Nanobody substitutions against an amphi-Trp domain protein

The target is an amphi-Trp domain-containing protein from Rhodobacterales, possibly just one domain of it.

Target sequence: MDHPDGKFLHESLQDRKSVKALLEALTKAIGKGELTLNDDDNALTLPLDKLLSLMIKADRTDGRCSVDIRLTWTEQASAAAKKTNPSVS

Starting nanobody sequence: QVQLVESGGGLVQPGGSLRLSCAASGSISRFNEMGWYRQAPGEQRESVASMNLLGFTEYADSVKGRFTISRDNAKNTVALQMNSLKPEDTAVYYCHAYLVTRAGTYDYWGQGTQVTVSS

Predicted starting complex, target first:
């Protein structure tokens, strides 16, 4: 079954304990090959490919710190086997 | 001030089901985590189930497959569906919420609701 297109955005204040717990949950989902994000109003399901592109970008400027982690992939479409078109009559 | 009020406890036979509910005085979408703990007589309080802001859940090994945590933002409640109940599930069940603010972190607890599993 195809998953619908969609977007999911979340922003919140977290302490180190709660960020750690969230990342542990994400790690488990990645290992299972499917990530579902849900805020009761919206849900987004992302089936993961076997190969993922990982980018990590970090900055420290004037005591302001950030880390960006981006995973990208193209999901493998599940398609019926293509019929060989046997000929033009 | 946050208040949490549990309901739905009671007496049930082994193998039965109960649904606990926790009503919050404020929006539950504010909490970084909500969940359920339980405490049997003479035992320490233990975590049973939890859910975070993104809907990820965790369960104690002893309840996996039998208990399900869920939330209803419209009703401002979090629930615990308890199936296939066993005598060892007998305990007072407490709703818990964890809140992170710029002023500090806070744990909020309900008063508890008794669950008794006995023939």

The target site comprises a helical stretch from Lys17 to Lys28, a strand from Leu35 to Asn38, and loop residues including Phe8, His10, Leu13, Gln14, Asp15 and Asp40. Numbering is sequential along each chain, not by an antibody scheme.

All structures and binding effects here are computed, not measured. Each round modifies the incumbent, the best design so far, and is compared with it.

1. Q: The starting nanobody has no reliable pose, so its contacts are unknown. What does Y98S/T101V in CDR3 do? A: The predicted effect is negative. No dependable pose emerges, so contacts offer no explanation.

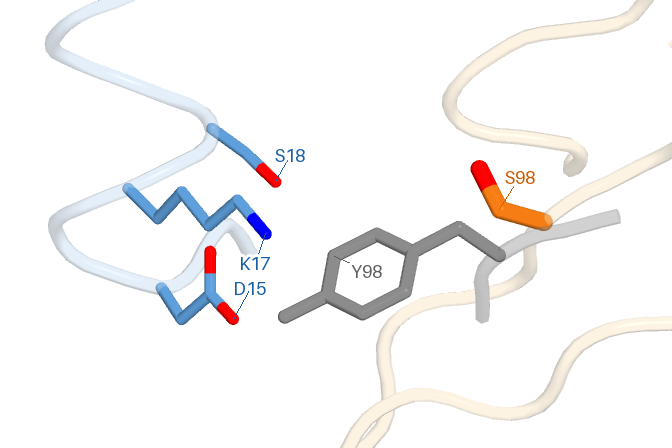
Y98S beside target Asp15, Lys17 and Ser18, with the old side chain gray, the new one orange and target residues blue. In every panel, a dashed line is a polar contact in that particular model; the text goes by what most predictions agree on, which may be fewer bonds.

2. Q: What about L53F in CDR2, where the leucine likewise has no known partner? A: It is predicted to be damaging. The binding mode stays unresolved, leaving the cause unclear.

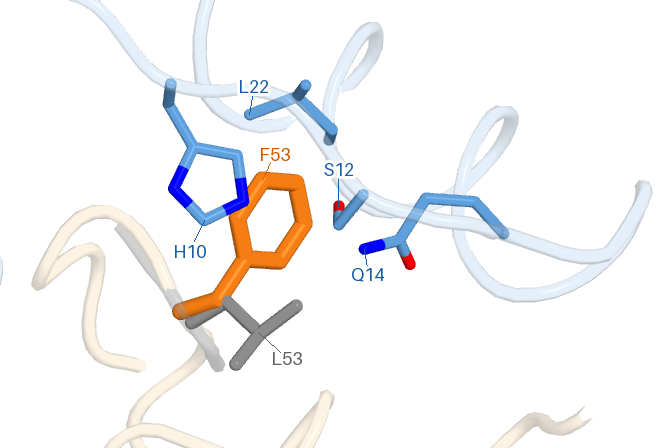
L53F with target His10, Ser12, Gln14 and Leu22.

3. Q: How does Y98R fare, replacing the still unplaced CDR3 tyrosine with a positive side chain? A: The predicted effect is negative, again without a trustworthy pose to interpret.

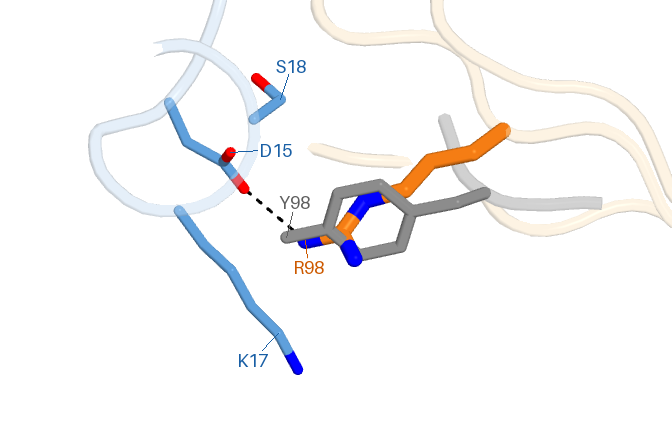
Y98R with target Asp15, Lys17 and Ser18.

4. Q: Neither Asn52 nor Phe56 in CDR2 has established contacts. What follows from N52L/F56M? A: The pair is predicted to be advantageous and becomes the incumbent. A pose emerges, with Leu52 against target Ala21 and Leu22, and Met56 against target Ala25 and Leu26. Both plausibly suit this nonpolar helix face, though their contributions are not separated here.

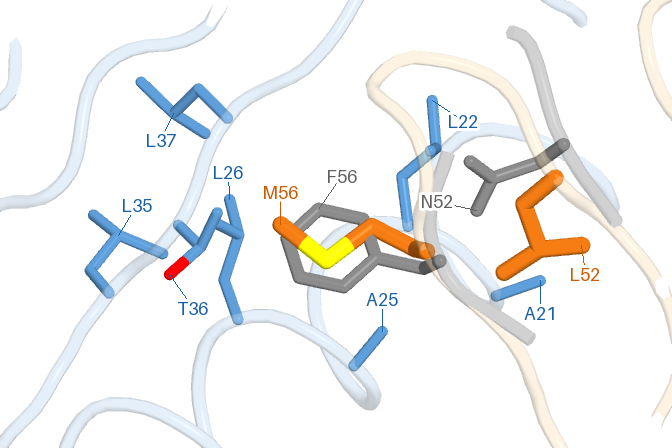
N52L/F56M with target Ala21, Leu22, Ala25, Leu26 and the Leu35–Leu37 strand.

5. Q: Leu54 in CDR2 touches target Phe8, His10 and Leu37 and forms a backbone hydrogen bond with Asn38. What does L54K do? A: The predicted effect is negative. The pose becomes uncertain, probably because a charge is costly in this largely hydrophobic patch.

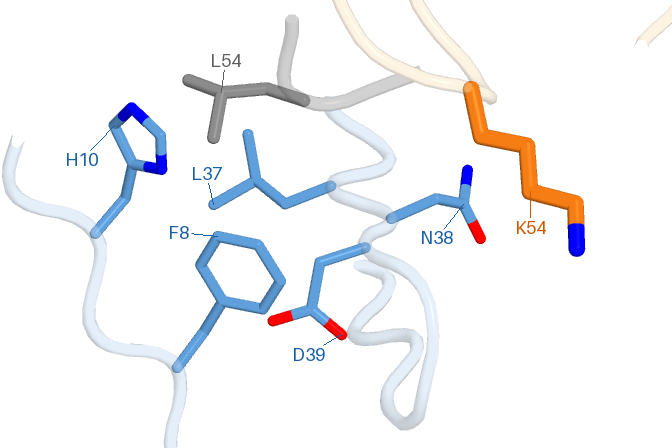
L54K laid onto the earlier design's pose, with target Phe8, His10, Leu37 and Asn38.

6. Q: Nanobody Tyr98 now hydrogen-bonds to target Asp15 and lies against Asp15 and Lys17. How does Y98R fare in this setting? A: It is predicted to be damaging, and no reliable pose remains. Arginine could pair with the aspartate, but lacks the aromatic ring and may be repelled by Lys17.

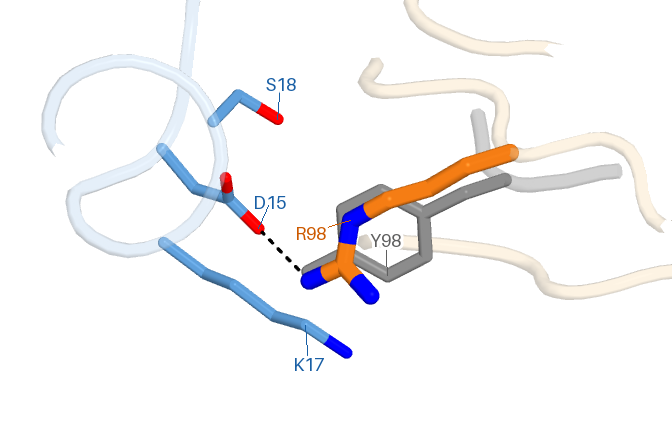
Y98R with target Asp15, Lys17 and Ser18.

7. Q: Asn32 in CDR1 hydrogen-bonds to target Gln14 and the backbone of Leu13. What is the effect of N32W? A: The predicted effect is strongly negative. The model cannot place the nanobody reliably; a bulky indole probably cannot reproduce the small amide's bonds.

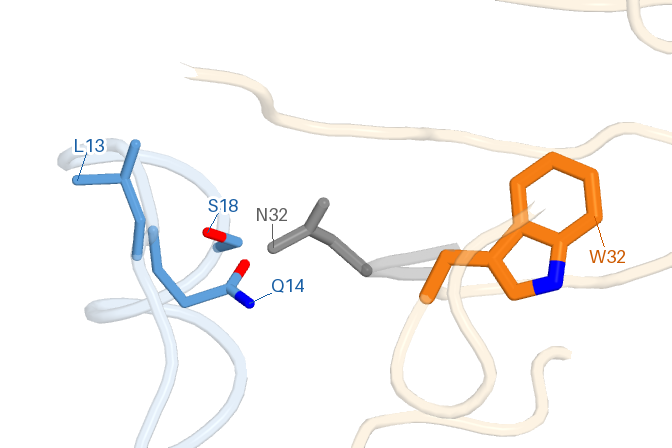
N32W with target Leu13, Gln14 and Ser18.

8. Q: Nanobody Met56 covers target Ala25 and Leu26, while Tyr98 engages Asp15 and Lys17. What does M56D/Y98W do? A: It is predicted to be severely damaging, leaving no dependable pose. Charge against the nonpolar helix, loss of the tyrosine hydroxyl, or both could be responsible.

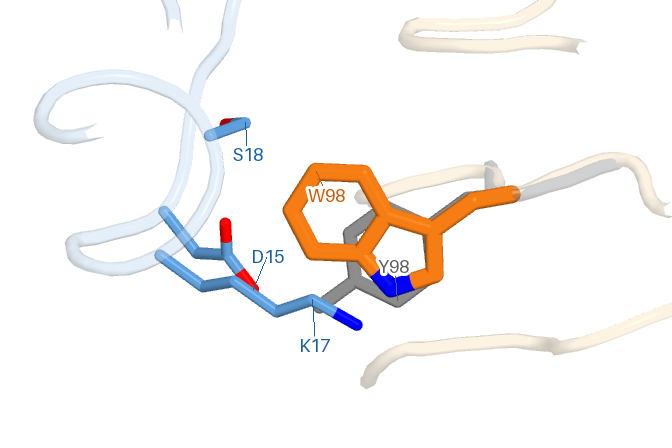
Y98W laid onto the earlier design's pose, with target Asp15, Lys17 and Ser18.

9. Q: Leu53 in CDR2 touches only target His10. How does L53K fare? A: The predicted effect is positive, and the substitution is kept. Lys53 reaches target Leu22 as well as His10, and neighboring Leu54 also gains Leu22. No salt bridge appears, so the benefit may come from the long, slender chain.

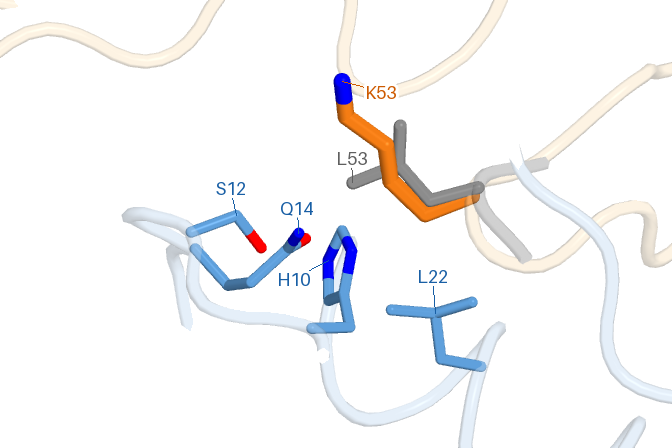
L53K with target His10, Ser12, Gln14 and Leu22.

10. Q: Ser29 in CDR1 just grazes target Asp40. What does S29Y change? A: It is predicted to be tolerated, with no clear gain, so the incumbent stays. Tyr29 rests against target Asp39 and Asp40, but framework Asn73 loses its hydrogen bond to Asp40. The two changes may cancel.

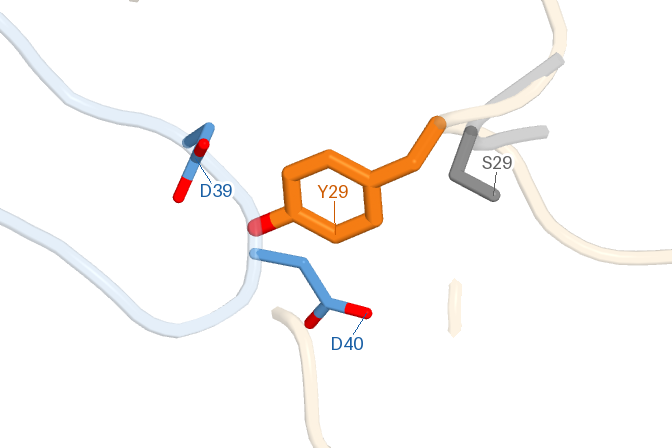
S29Y with target Asp39 and Asp40.

11. Q: Thr105 in CDR3 sits against target Asp15. What comes of T105S? A: It is predicted to be advantageous and is carried forward. Ser105 hydrogen-bonds to Asp15, perhaps because the hydroxyl orients more freely without the methyl group. Nanobody Glu58 also trades an unfavorable approach to target Glu24 for a salt bridge with Lys28.

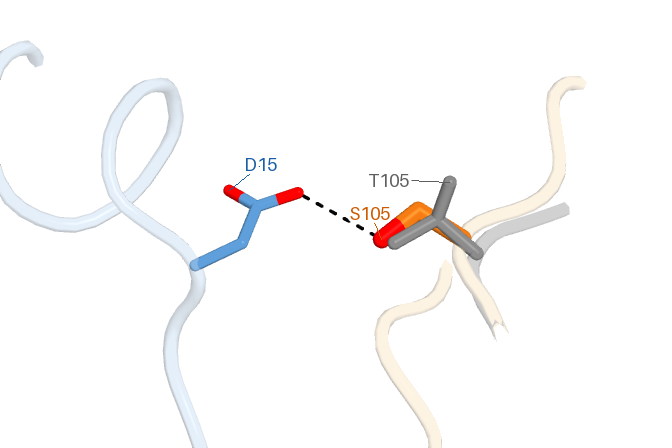
T105S with target Asp15.

12. Q: Nanobody Asn32 bonds to target Leu13 and Gln14, and Val100 in CDR3 rests on Leu13, Gln14 and Asp15. What does N32S/V100A do? A: The predicted effect is strongly negative. Ser32 bonds to target Gln14 and Ser18 but misses the Leu13 backbone, Ala100 retains only Asp15, and Tyr98 loses contact with Ser18. The shorter side chains probably hold this loop less well, though neither can be blamed alone.

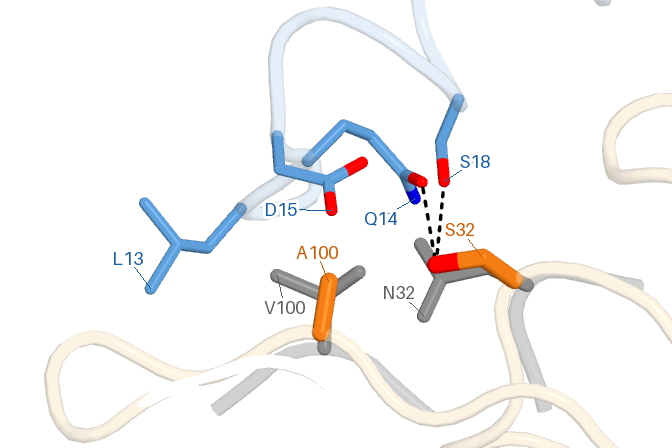
N32S/V100A with target Leu13, Gln14, Asp15 and Ser18.

13. Q: Nanobody Lys53 lies against target His10 and Leu22. How does K53F fare? A: It is predicted to be severely damaging. Phe53 keeps both partners and adds target Gln14 and Ser18, while Ser29 gains a hydrogen bond to Asp40. However, Leu52 loses target Leu22, Leu54 loses Leu26 and Tyr98 loses Ser18. The rigid ring seems to make its contacts at its neighbors' expense.

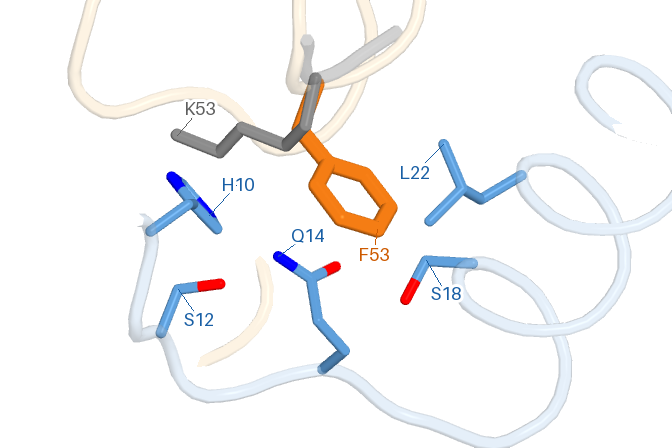
K53F with target His10, Gln14, Ser18 and Leu22.

14. Q: Nanobody Tyr98 engages target Asp15, Lys17 and Ser18, and Val100 spans Leu13 to Asp15. What follows from Y98E/V100F? A: The predicted effect is strongly negative, with no credible pose. Glutamate may be repelled by Asp15, and phenylalanine may crowd the loop; either could suffice.

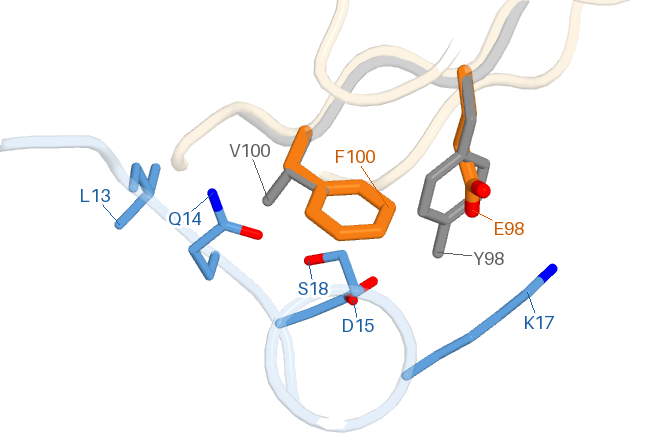
Y98E/V100F laid onto the earlier design's pose, with target Leu13, Gln14, Asp15, Lys17 and Ser18.

15. Q: Nanobody Leu52 contacts target Ala21 and Leu22, and Lys53 contacts His10 and Leu22. What does L52N/K53L do? A: The pair is predicted to be highly damaging. Asn52 only brushes target Leu22 and Ala25, Leu53 keeps just His10, Leu54 loses Leu26 and Met56 loses Leu22. The hydrophobic cover of the helix appears to loosen.

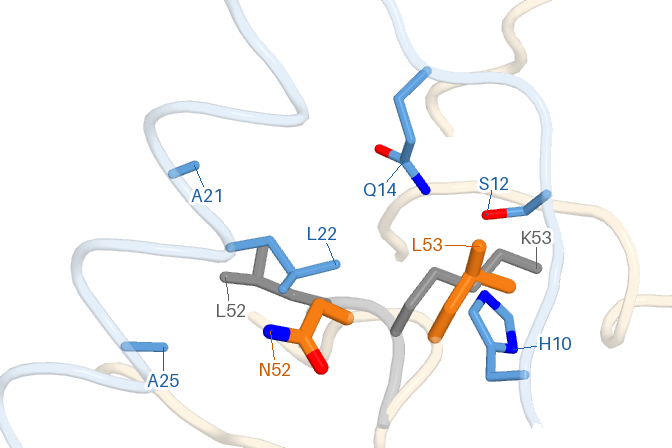
L52N/K53L with target His10, Ala21, Leu22 and Ala25.

16. Q: What does K53L do alone, replacing the lysine that touches target His10 and Leu22? A: The predicted effect is negative. Leu53 falls short of target Leu22, and Leu54 loses Leu26. The setback is smaller than in round 15, suggesting that Leu52 makes its own contribution.

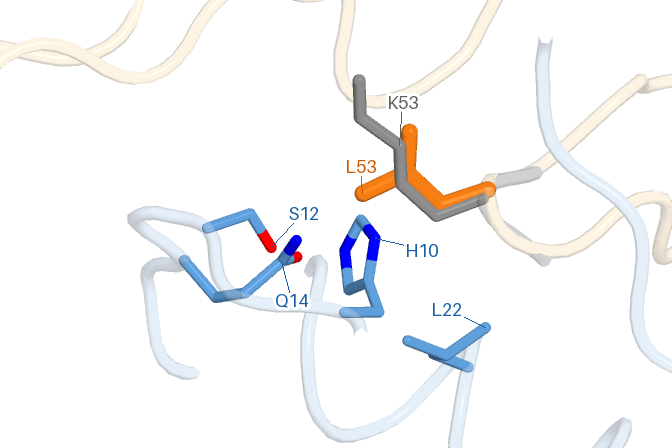
K53L with target His10, Ser12, Gln14 and Leu22.

17. Q: Leu99 in CDR3 has no consistent target partner, whereas Lys53 has His10 and Leu22. How does K53L/L99R fare? A: It is predicted to be damaging. The contact losses match round 16 and Arg99 finds no steady partner, so K53L probably explains the result.

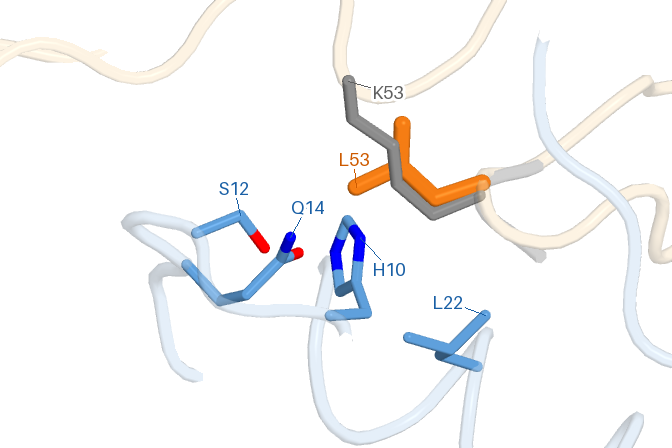
K53L with target His10, Ser12, Gln14 and Leu22.

18. Q: Nanobody Lys53 touches target His10 and Leu22, and Tyr98 touches Asp15, Lys17 and Ser18. What is the effect of K53R/Y98K? A: The predicted effect is strongly negative. Arg53 keeps both partners, and Lys98 forms a salt bridge with target Asp15 but gives up the ring's packing. Leu54 loses target Leu26, and Glu58 approaches the like-charged Glu24. The salt bridge apparently cannot compensate, although the two substitutions' effects are not separated.

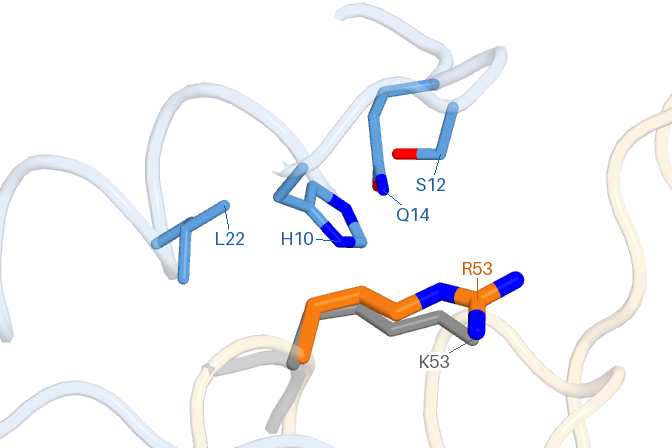
K53R with target His10, Ser12, Gln14 and Leu22.

19. Q: Ile28 in CDR1 has no steady target contact. Leu54 touches target Phe8, His10, Leu22, Leu26 and Leu37 and bonds to the Asn38 backbone. What does I28V/L54M do? A: It is predicted to be advantageous and becomes the incumbent. Val28 still has no steady partner and Met54 keeps the same ones, so contacts do not explain the gain. Flexible methionine may fit better, but an indirect effect of Val28 is also possible.

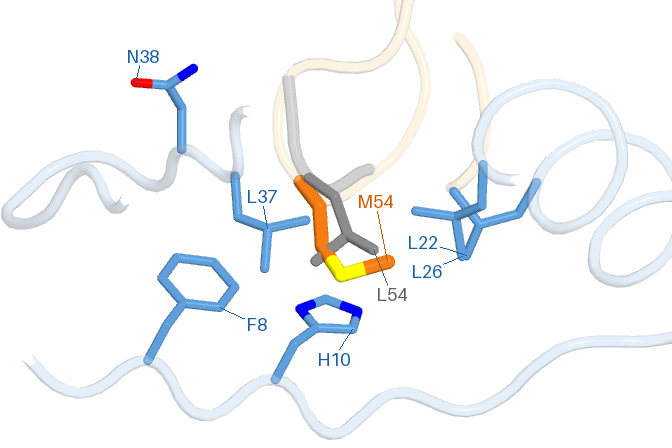
L54M with target Phe8, His10, Leu22, Leu26, Leu37 and Asn38.

The best design overall carries I28V/N52L/L53K/L54M/F56M/T105S. It is predicted to bind far better than the start, with moderate confidence in the modelled interface.

Final nanobody sequence: QVQLVESGGGLVQPGGSLRLSCAASGSVSRFNEMGWYRQAPGEQRESVASMLKMGMTEYADSVKGRFTISRDNAKNTVALQMNSLKPEDTAVYYCHAYLVTRAGSYDYWGQGTQVTVSS

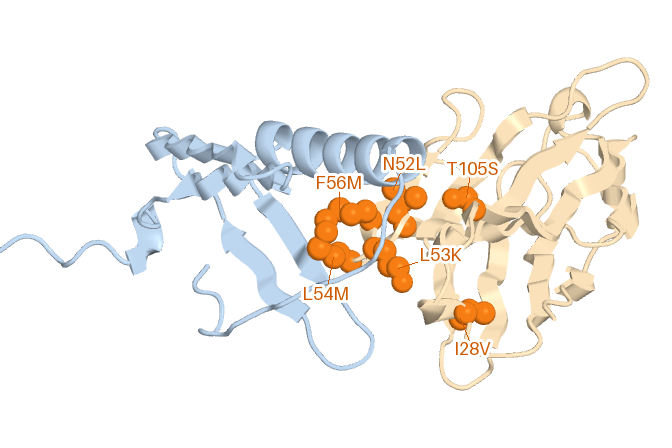
The final complex, with the target pale blue, the nanobody pale orange and side chains that differ from the start as orange spheres.

The predictions favor a CDR2 that covers the target's helix and adjoining hydrophobic patch with nonpolar side chains: leucine at nanobody position 52, and methionine at 54 and 56. The backbones of Met54 and Gly55 hydrogen-bond to target Asn38. At nanobody position 53, long, flexible lysine is preferred over leucine or phenylalanine.

Along target Leu13 to Ser18, the predictions favor keeping the nanobody's compact, hydrogen-bonding Asn32, medium-sized Val100 and aromatic Tyr98, with the hydroxyls of Tyr98 and Ser105 both bonding to target Asp15. Like charges remain in the final model, with nanobody Glu58 near target Glu24 and Lys64 near Lys28, and the Glu58 salt bridge of round 11 is absent; neither nanobody position is tested here.

The predictions argue against charge at nanobody positions 54 and 98, bulk at 32 and 53, and a return to asparagine at 52. More tentatively, because they appear only in pairs, they disfavor aspartate at 56 and shrinking or enlarging Val100.